# Side-chain swaps in a minibinder against glycerol-3-phosphate dehydrogenase

The target was a bacterial NAD(P)H-dependent glycerol-3-phosphate dehydrogenase, possibly a single domain of the enzyme. The site was a largely helical surface with hydrophobic side chains, a few polar ones and two flanking loops.

Target sequence: MIGVELGGALKNIIAVASGIVAGIGYGDNAKAALMTRGLAEISRLGEKLGADPMTFLGLGGIGDLIVTCTSTHSRNFTLGYKLGQGESIDQALSEMNMVVEGIYTTKSVYHLAKEKNVDMPITNALYRVL

The starting minibinder had 68 residues and met the site with two helices.

Starting sequence: SIRRLRELLRPSENRKAAILSRIDELRRNGASDGEVRRAIRELEREAARFFEIMAELVLAAREEKRRQ

Here is the predicted structure of the unmutated complex.
Amino acid sequence: MIGVELGGALKNIIAVASGIVAGIGYGDNAKAALMTRGLAEISRLGEKLGADPMTFLGLGGIGDLIVTCTSTHSRNFTLGYKLGQGESIDQALSEMNMVVEGIYTTKSVYHLAKEKNVDMPITNALYRVL
Amino acid sequence: SIRRLRELLRPSENRKAAILSRIDELRRNGASDGEVRRAIRELEREAARFFEIMAELVLAAREEKRRQ
């Protein structure tokens, strides 16, 4: 159960981060490193929460994560892309006129990671720009 | 500055590419799990550094636009 929620959070965070990477003009090497680091971060948080690591792998594993991170998650990725091009969060959201789940996910995971004393650099970086 | 931050990102991207190539080489040569894990951790550290710089760049670019 908790692993399913963490898997969803990972996908949302990766989608926003992938959008930013694309917006600043970088590609495949940054995405590969992002997937590796993002999985490590969420796995460490999951361990602190008592989650079963096999739930992350069982809900799609690395293969599903790759497909998710290489496909456009339209809202999350689009937000990230606009931020990478220099838009403020308010400007990007007004242009999209829709709810972007990745904002709330990032903030929730950031605060939970601080509470559990888990180092999550990608989440921290996203929190700073959201 | 934005220019300075962009100059930091390019070497970081190059280092990630080199680490990825080294991981492929280690696997091809049958390196131990420990050797592969150490290279993966190096990639993780470089990714963390990249995103720290990326965050500063995004914030600096946003501030530049606000001034104009």
């Amino acid at each position: 159960m908790i692993g399913v929620e963490l898997g969803g959070a990972l996908k949302n965070i990766i989608a926003v981060a992938s959008g930013i990477v694309a917006g600043i003009g970088y590609g495949d090497n940054a995405k590969a490193a992002l997937m590796t680091r993002g999985l490590a971060e969420i796995s460490r948080l999951g361990e602190k929460l008592g989650a079963d690591p096999m739930t992350f792998l069982g809900l799609g594993g690395i293969g599903d994560l790759i497909v998710t991170c290489t496909s456009t998650h339209s809202r999350n990725f689009t937000l990230g892309y606009k931020l990478g091009q220099g838009e403020s969060i308010d400007q990007a959201l007004s242009e999209m006129n829709m709810v972007v789940e990745g904002i709330y996910t990032t903030k929730s995971v950031y605060h939970l990671a601080k509470e559990k004393n888990v180092d999550m650099p990608i989440t921290n970086a996203l929190y700073r720009v959201l | 500055s934005i220019r300075r931050l962009r100059e930091l990102l390019r070497p970081s991207e190059n280092r990630k590419a080199a680490i990825l190539s080294r991981i492929d080489e280690l696997r091809r040569n049958g390196a131990s799990d420990g050797e592969v894990r150490r290279a993966i951790r190096e990639l993780e550290r470089e990714a963390a550094r990249f995103f720290e710089i990326m965050a500063e760049l995004v914030l600096a670019a946003r501030e530049e636009k606000r001034r104009q």

Every structure and binding outcome here was computed, and none was measured. Each design was made from and compared with the reference, the best design up to that point. Swaps always refer to the binder, and target residues are identified as such.

## 1. Arg10Glu + Arg62Gln

Arg10, in the first helix, grazed target Tyr26. Arg62, in the second, touched target Ser88 and hydrogen-bonded to the backbone of target Val129. The calculation favored neither version, and the starting design remained the reference. Glu10 still grazed the tyrosine, while Gln62 bonded to the backbone of target Glu87 instead, apparently trading one hydrogen bond for another.

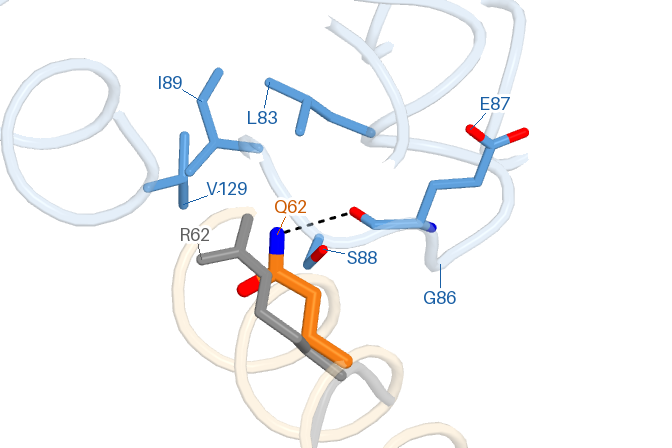
Arg62Gln near target Glu87, Ser88 and Val129, with the old side chain in gray, the new one in orange and target residues in blue. Dashes in these pictures mark polar contacts in a single prediction; the text goes by what most predictions agree on, which may be fewer bonds.

## 2. Ala47Gly + Arg49Tyr

Ala47 rested against target Ala33 and Arg37, whereas its second-helix neighbor Arg49 had no lasting target contact. The design was predicted to bind far worse. It could not be placed reliably on the target, leaving no contacts to explain the loss.

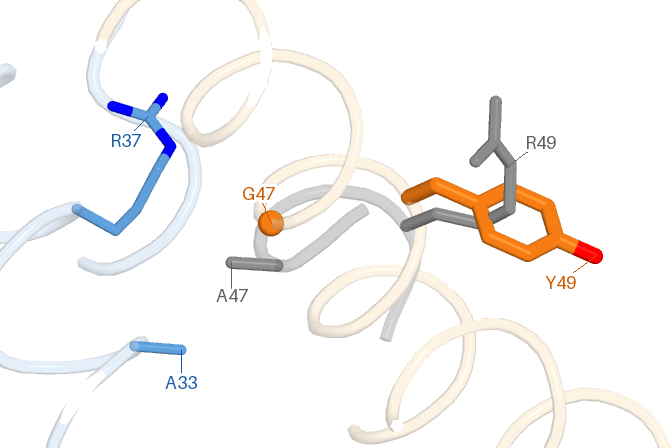
Ala47Gly + Arg49Tyr with target Ala33 and Arg37.

## 3. Glu13Ala + Leu43Ile

Glu13, in the first helix, lay against target Tyr26, and Leu43, in the second, met target Ala33 and Thr36. The calculation strongly disfavored this pair, and the binding mode became uncertain. Alanine may have been too short for the tyrosine, or isoleucine's branching near the backbone may have fitted poorly.

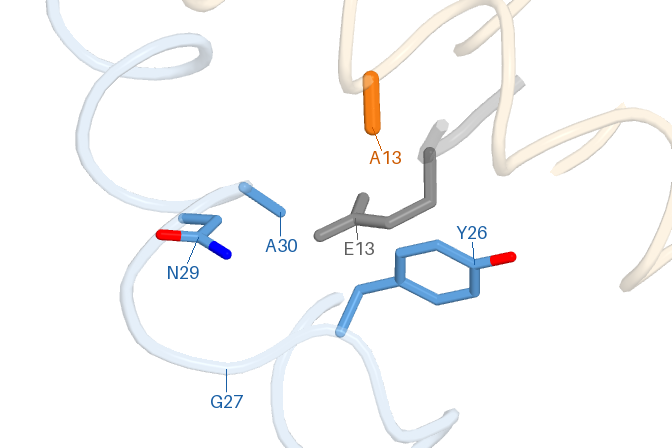
Glu13Ala near target Tyr26, Asn29 and Ala30.

## 4. Glu13Asn + Ala17Glu + Glu44Asp

Glu13 contacted target Tyr26, Ala17 touched target Asn29, and Glu44 lay along target Thr36 and Arg37. Predicted binding was essentially unchanged, so the reference stood. Asn13 kept the tyrosine contact and Asp44 formed a salt bridge with target Arg37. Glu17 only brushed the surface and several nearby contacts disappeared, so gains and losses may have canceled.

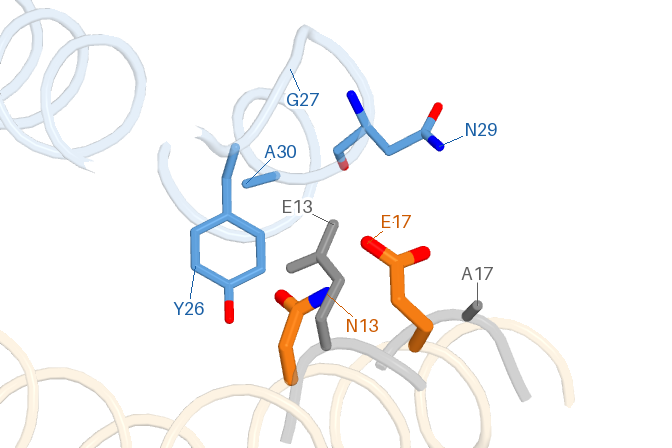
Glu13Asn + Ala17Glu beside target Tyr26, Asn29 and Ala30.

## 5. Arg6Lys + Arg10His + Glu13Tyr

All three original residues faced target Tyr26 from the first helix. Glu13 touched it firmly and the arginines lightly, with Arg6 also grazing target Ile24. The result was a poorer predicted binder, with no dependable placement. Two new rings may have crowded the target's tyrosine.

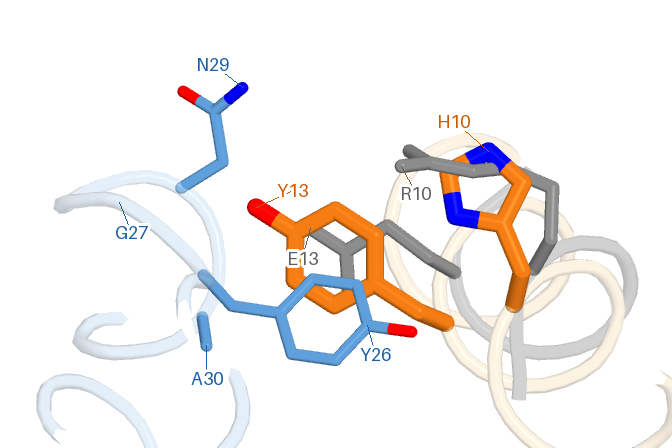
Arg10His + Glu13Tyr around target Tyr26, Gly27 and Asn29.

## 6. Leu59Glu + Arg62His

Late in the second helix, Leu59 covered target Val129, and Arg62 bonded to that valine's backbone. These swaps were predicted to destabilize the complex severely, and no clear arrangement emerged. A carboxylate against valine was a plausible cost, although the shorter histidine could also have contributed.

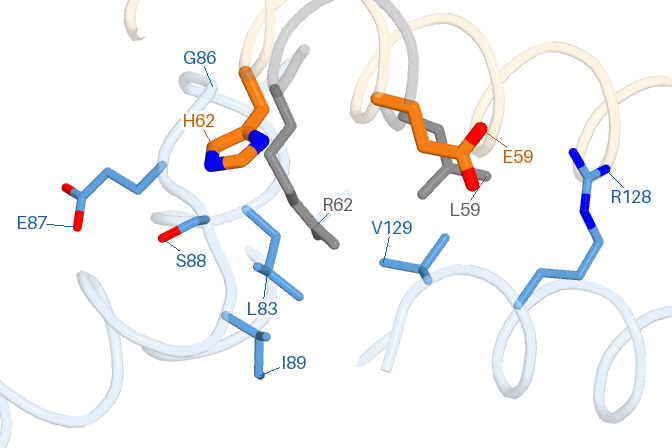
Leu59Glu + Arg62His near target Ser88, Arg128 and Val129.

## 7. Glu13Phe + Ala55Asp + Lys65Glu

Glu13 touched target Tyr26, while in the second helix Ala55 faced target Ala125 and Lys65 reached target Gly86. Together the swaps were expected to hurt greatly. The docking was unresolved, but burying aspartate against alanine, or bringing glutamate near the loop's carbonyl oxygens, could have been costly. So could the bulky ring at position 13.

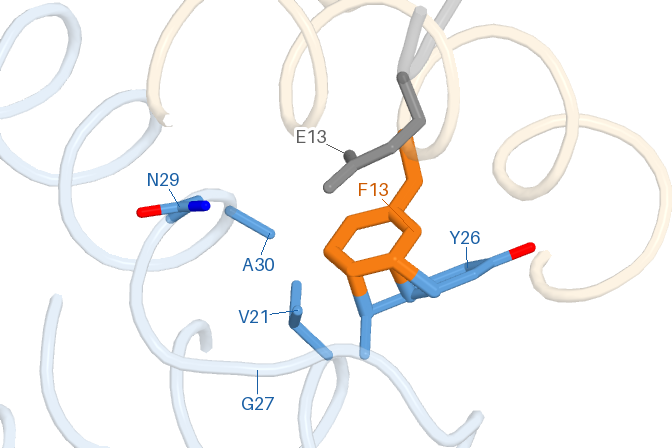
Glu13Phe near target Val21, Tyr26 and Ala30.

## 8. Glu56Lys + Arg62Met

Glu56, in the second helix, lightly touched target Arg128, and Arg62 hydrogen-bonded to the backbone of target Val129. Predicted binding was much worse, and the model settled on no trustworthy complex. Lysine may have repelled the target's arginine, and methionine's side chain could not donate a hydrogen bond.

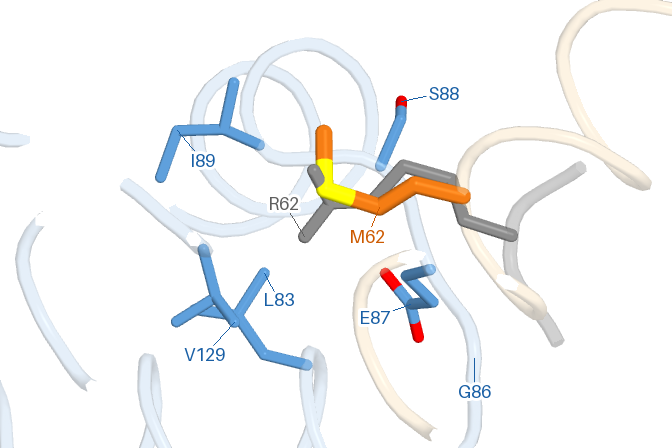
Arg62Met, laid onto the earlier design's pose, with target Glu87, Ser88 and Val129.

## 9. Glu13Asp + Lys16Ile + Arg62Gln

Glu13 met target Tyr26, Lys16 stretched from the first helix across target Ala30 and Ala33, and Arg62 touched target Ser88 and the Val129 backbone. The calculation strongly favored this design, which became the reference with all three swaps.

Asp13 retained the tyrosine contact, Ile16 settled against target Asn29 and Ala33, and Gln62 bonded to the backbone of target Glu87. Binder Val58 also gained contact with target Leu83. Isoleucine probably suited the alanine-rich surface better than charged lysine, though no swap was isolated.

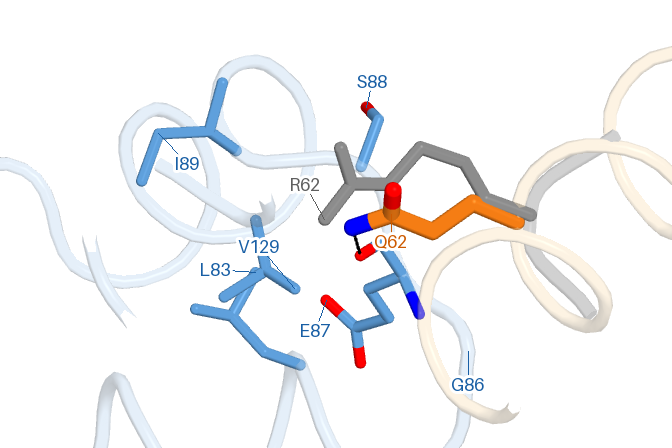
Arg62Gln beside target Leu83, Glu87 and Ser88.

## 10. Leu43Phe + Phe50Tyr + Lys65Leu

Along the second helix, Leu43 met target Ala33 and Thr36, Phe50 met target Tyr26 and Ala30, and Lys65 met target Gly86. This was a far poorer predicted binder, and its position on the target was indeterminate. Possible causes included excess bulk at 43, a buried hydroxyl at 50 and the loss of a polar group at 65.

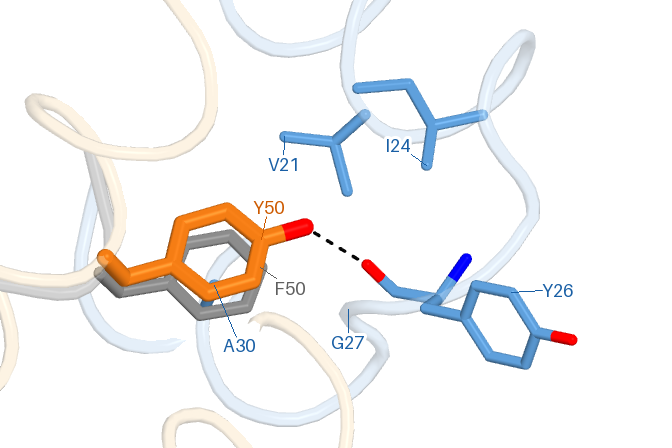
Phe50Tyr among target Val21, Ile24, Tyr26 and Ala30.

## 11. Asp13Glu + Glu56Asp

In the reference, Asp13 lay against target Tyr26 and Glu56 formed a salt bridge with target Arg128. The swaps were expected neither to help nor to hurt, and were not kept. Both interactions survived, and Glu13 added a hydrogen bond to target Asn29. Either acid seemed acceptable at these positions, suggesting that Glu13Asp had not been the main source of the gain in design 9.

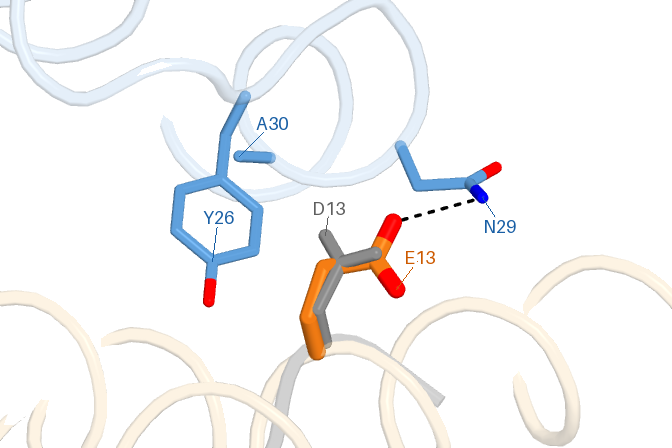
Asp13Glu with target Tyr26, Asn29 and Ala30.

## 12. Ala47Lys + Met54Phe

Ala47 sat against target Ala33 and Arg37, and Met54, two turns along the helix, contacted target Ile20 and Ile24. The pair was strongly disfavored by the calculation, which gave no credible binding geometry. Both larger side chains may have overfilled the interface, and lysine would have put positive charge near the target's arginine.

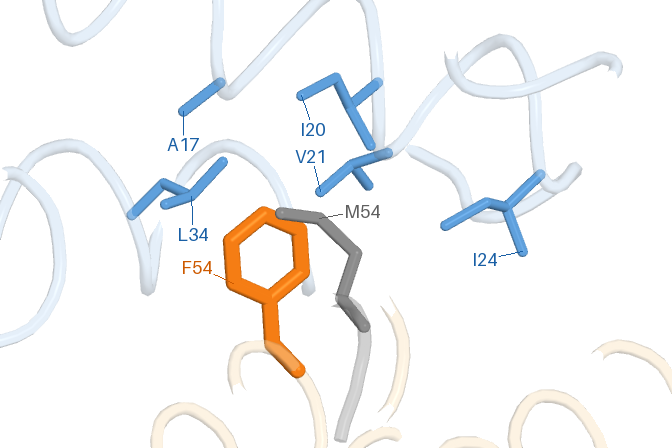
Met54Phe facing target Ile20, Val21 and Ile24.

## 13. Leu20Tyr + Glu56Lys

Leu20, in the first helix, touched target Asn29 and Ala32, while Glu56 paired with target Arg128. The design was predicted to bind much worse. Tyr20 met target Ala33 instead, and Lys56 lost steady contact with the target. Binder Leu9, Ile16 and Leu43 each lost a contact, although Asp13 gained some. The ring may have shifted the binder, compounding the loss of the salt bridge.

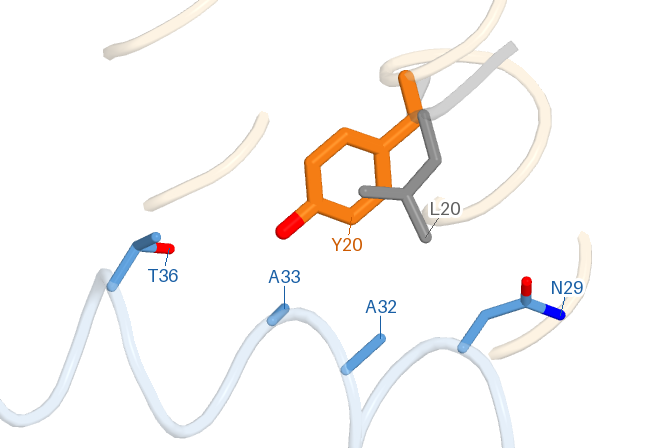
Leu20Tyr near target Asn29, Ala32 and Ala33.

## 14. Ala47Gly + Met54Ala

Ala47 contacted target Ala33 and Arg37, and Met54 leaned on target Ile20 and Ile24. This design was a better predicted binder and replaced the reference, carrying both swaps forward.

The new residues made only glancing contacts, but binder Phe50 gained target Val21, and binder Ala48 shifted from target Pro121 to Arg37. Smaller side chains may have let the helix seat more snugly. Ala47Gly had also appeared in the disfavored design 2, so its effect evidently depended on the surrounding sequence or was outweighed by the accompanying swap.

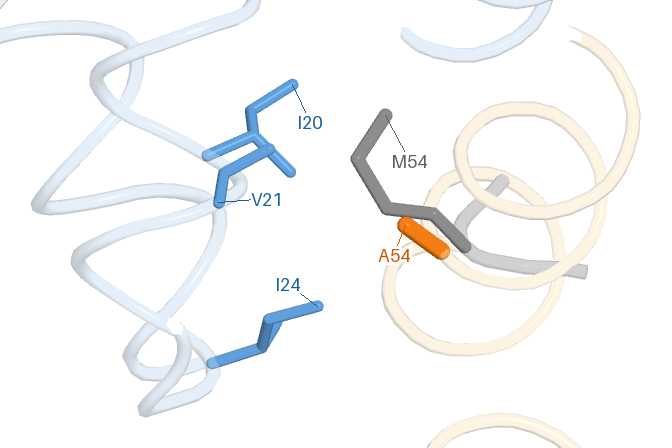
Met54Ala opposite target Ile20, Val21 and Ile24.

## 15. Leu9Phe + Phe51Tyr

Leu9, in the first helix, touched target Tyr26. Phe51 filled a pocket lined by target Ala17, Ile20, Leu34, Ile122, Ala125 and Leu126. A large destabilization of the complex was predicted, and the binder's placement was unreliable. That nonpolar pocket probably offered a hydroxyl no partner, though the added bulk at position 9 could also have mattered.

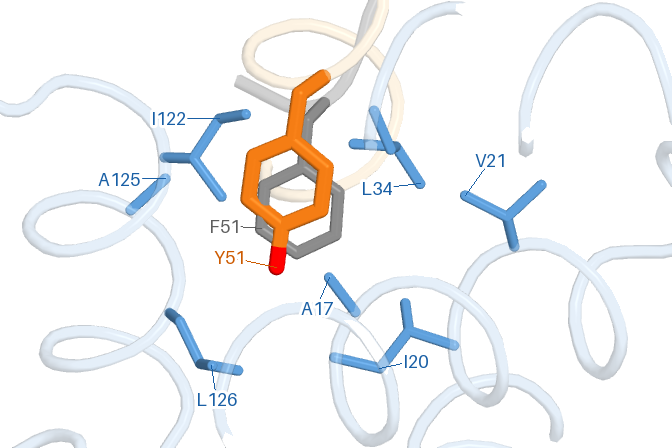
Phe51Tyr among target Ala17, Ile20, Leu34, Ile122 and Leu126.

## 16. Pro11Glu + Arg49Tyr + Lys65Arg

Pro11 and Arg49 had no persistent target contacts, and Lys65 hydrogen-bonded to the backbone of target Gly86. The calculation rated the design about level with the reference, which was retained. Positions 11 and 49 stayed off the interface, and arginine preserved the bond, presumably because it is also a long donor. Arg49Tyr was thus tolerated here, leaving design 2 unexplained.

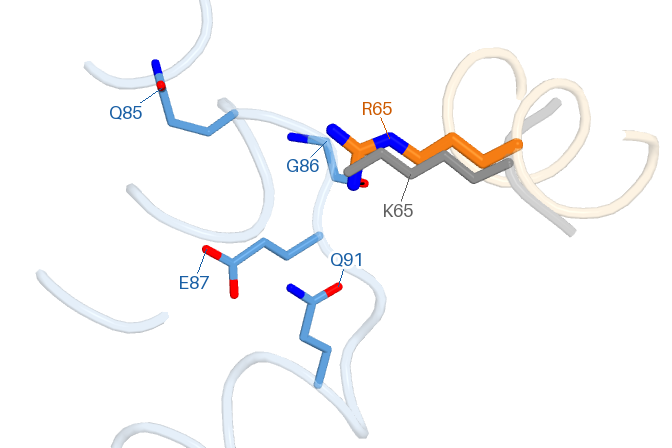
Lys65Arg beside target Gln85, Gly86 and Glu87.

## 17. Arg6His + Ala48Asp

Arg6 skimmed target Tyr26, and Ala48 rested on target Arg37. The swaps were expected to hurt binding. His6 remained peripheral, while Asp48 made a salt bridge with target Arg37 and touched target Pro121, but also approached target Glu41. Repulsion between the acids and the cost of shedding water may have outweighed the new ion pair.

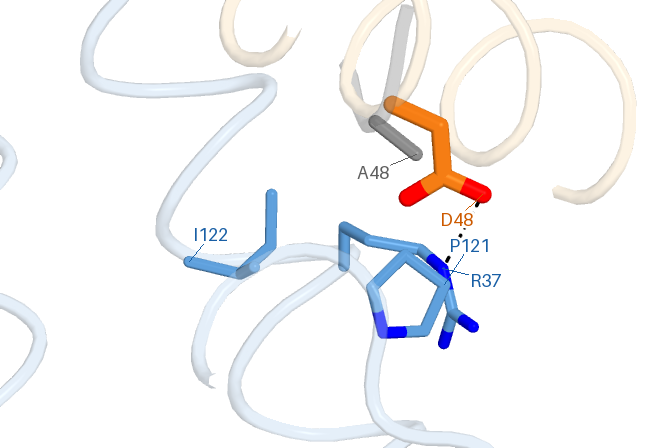
Ala48Asp with target Arg37, Pro121 and Ile122.

## 18. Leu20Asn + Ala54Val

Leu20 lay against target Asn29, and Ala54 made light contact with target Ile20 and Ile24. Predicted binding was worse than for the reference. Asn20 only grazed the target. Val54 engaged target Ile24, but binder Phe50 lost that contact and binder Val58 lost target Leu83. Reduced nonpolar contact at 20 or renewed bulk at 54 could have been responsible.

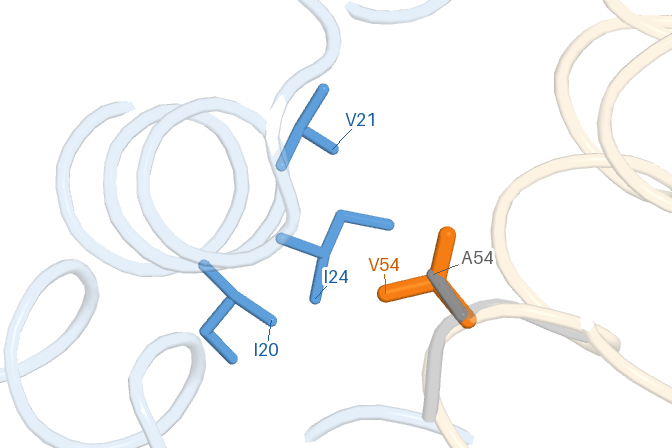
Ala54Val facing target Ile20, Val21 and Ile24.

## Final design and interface preferences

Design 14 was the best overall. It carried Glu13Asp + Lys16Ile + Ala47Gly + Met54Ala + Arg62Gln, had a confidently modelled interface and was predicted to bind far better than the start.

Final sequence: SIRRLRELLRPSDNRIAAILSRIDELRRNGASDGEVRRAIRELEREGARFFEIAAELVLAAQEEKRRQ

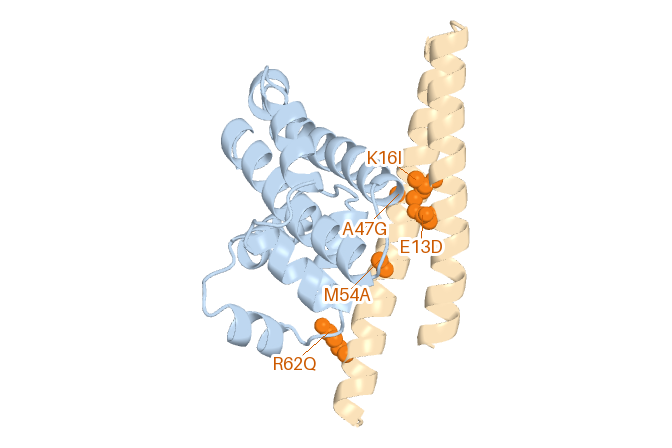
The final complex, with the target in pale blue, the binder in pale orange and side chains differing from the start as orange spheres.

Because swaps were always combined, preferences at single positions remained inferences. The predictions favored a hydrophobic core on the binder's second helix, with Phe51 in the pocket around target Leu34 and Ile122, and Phe50 against target Val21, Ile24 and Tyr26. Ala55, Val58 and Leu59 extended this core toward target Ala125 and Val129. Small residues at 47 and 54 were favored together, and aliphatic side chains at 16, 20 and 43 suited the target surface from Asn29 to Thr36.

At the edges, the predictions supported a modest polar residue at binder position 13 beside target Tyr26, and an acid at 56 near target Arg128. Hydrogen-bond donors suited the target's Gly86–Ser88 loop, namely glutamine at 62 and lysine or arginine at 65. The calculation disfavored designs that put hydroxyls on the core phenylalanines, acids at 48, 55 or 59, lysine at 47 or 56, or aromatic bulk at 13, 20, 43 or 54.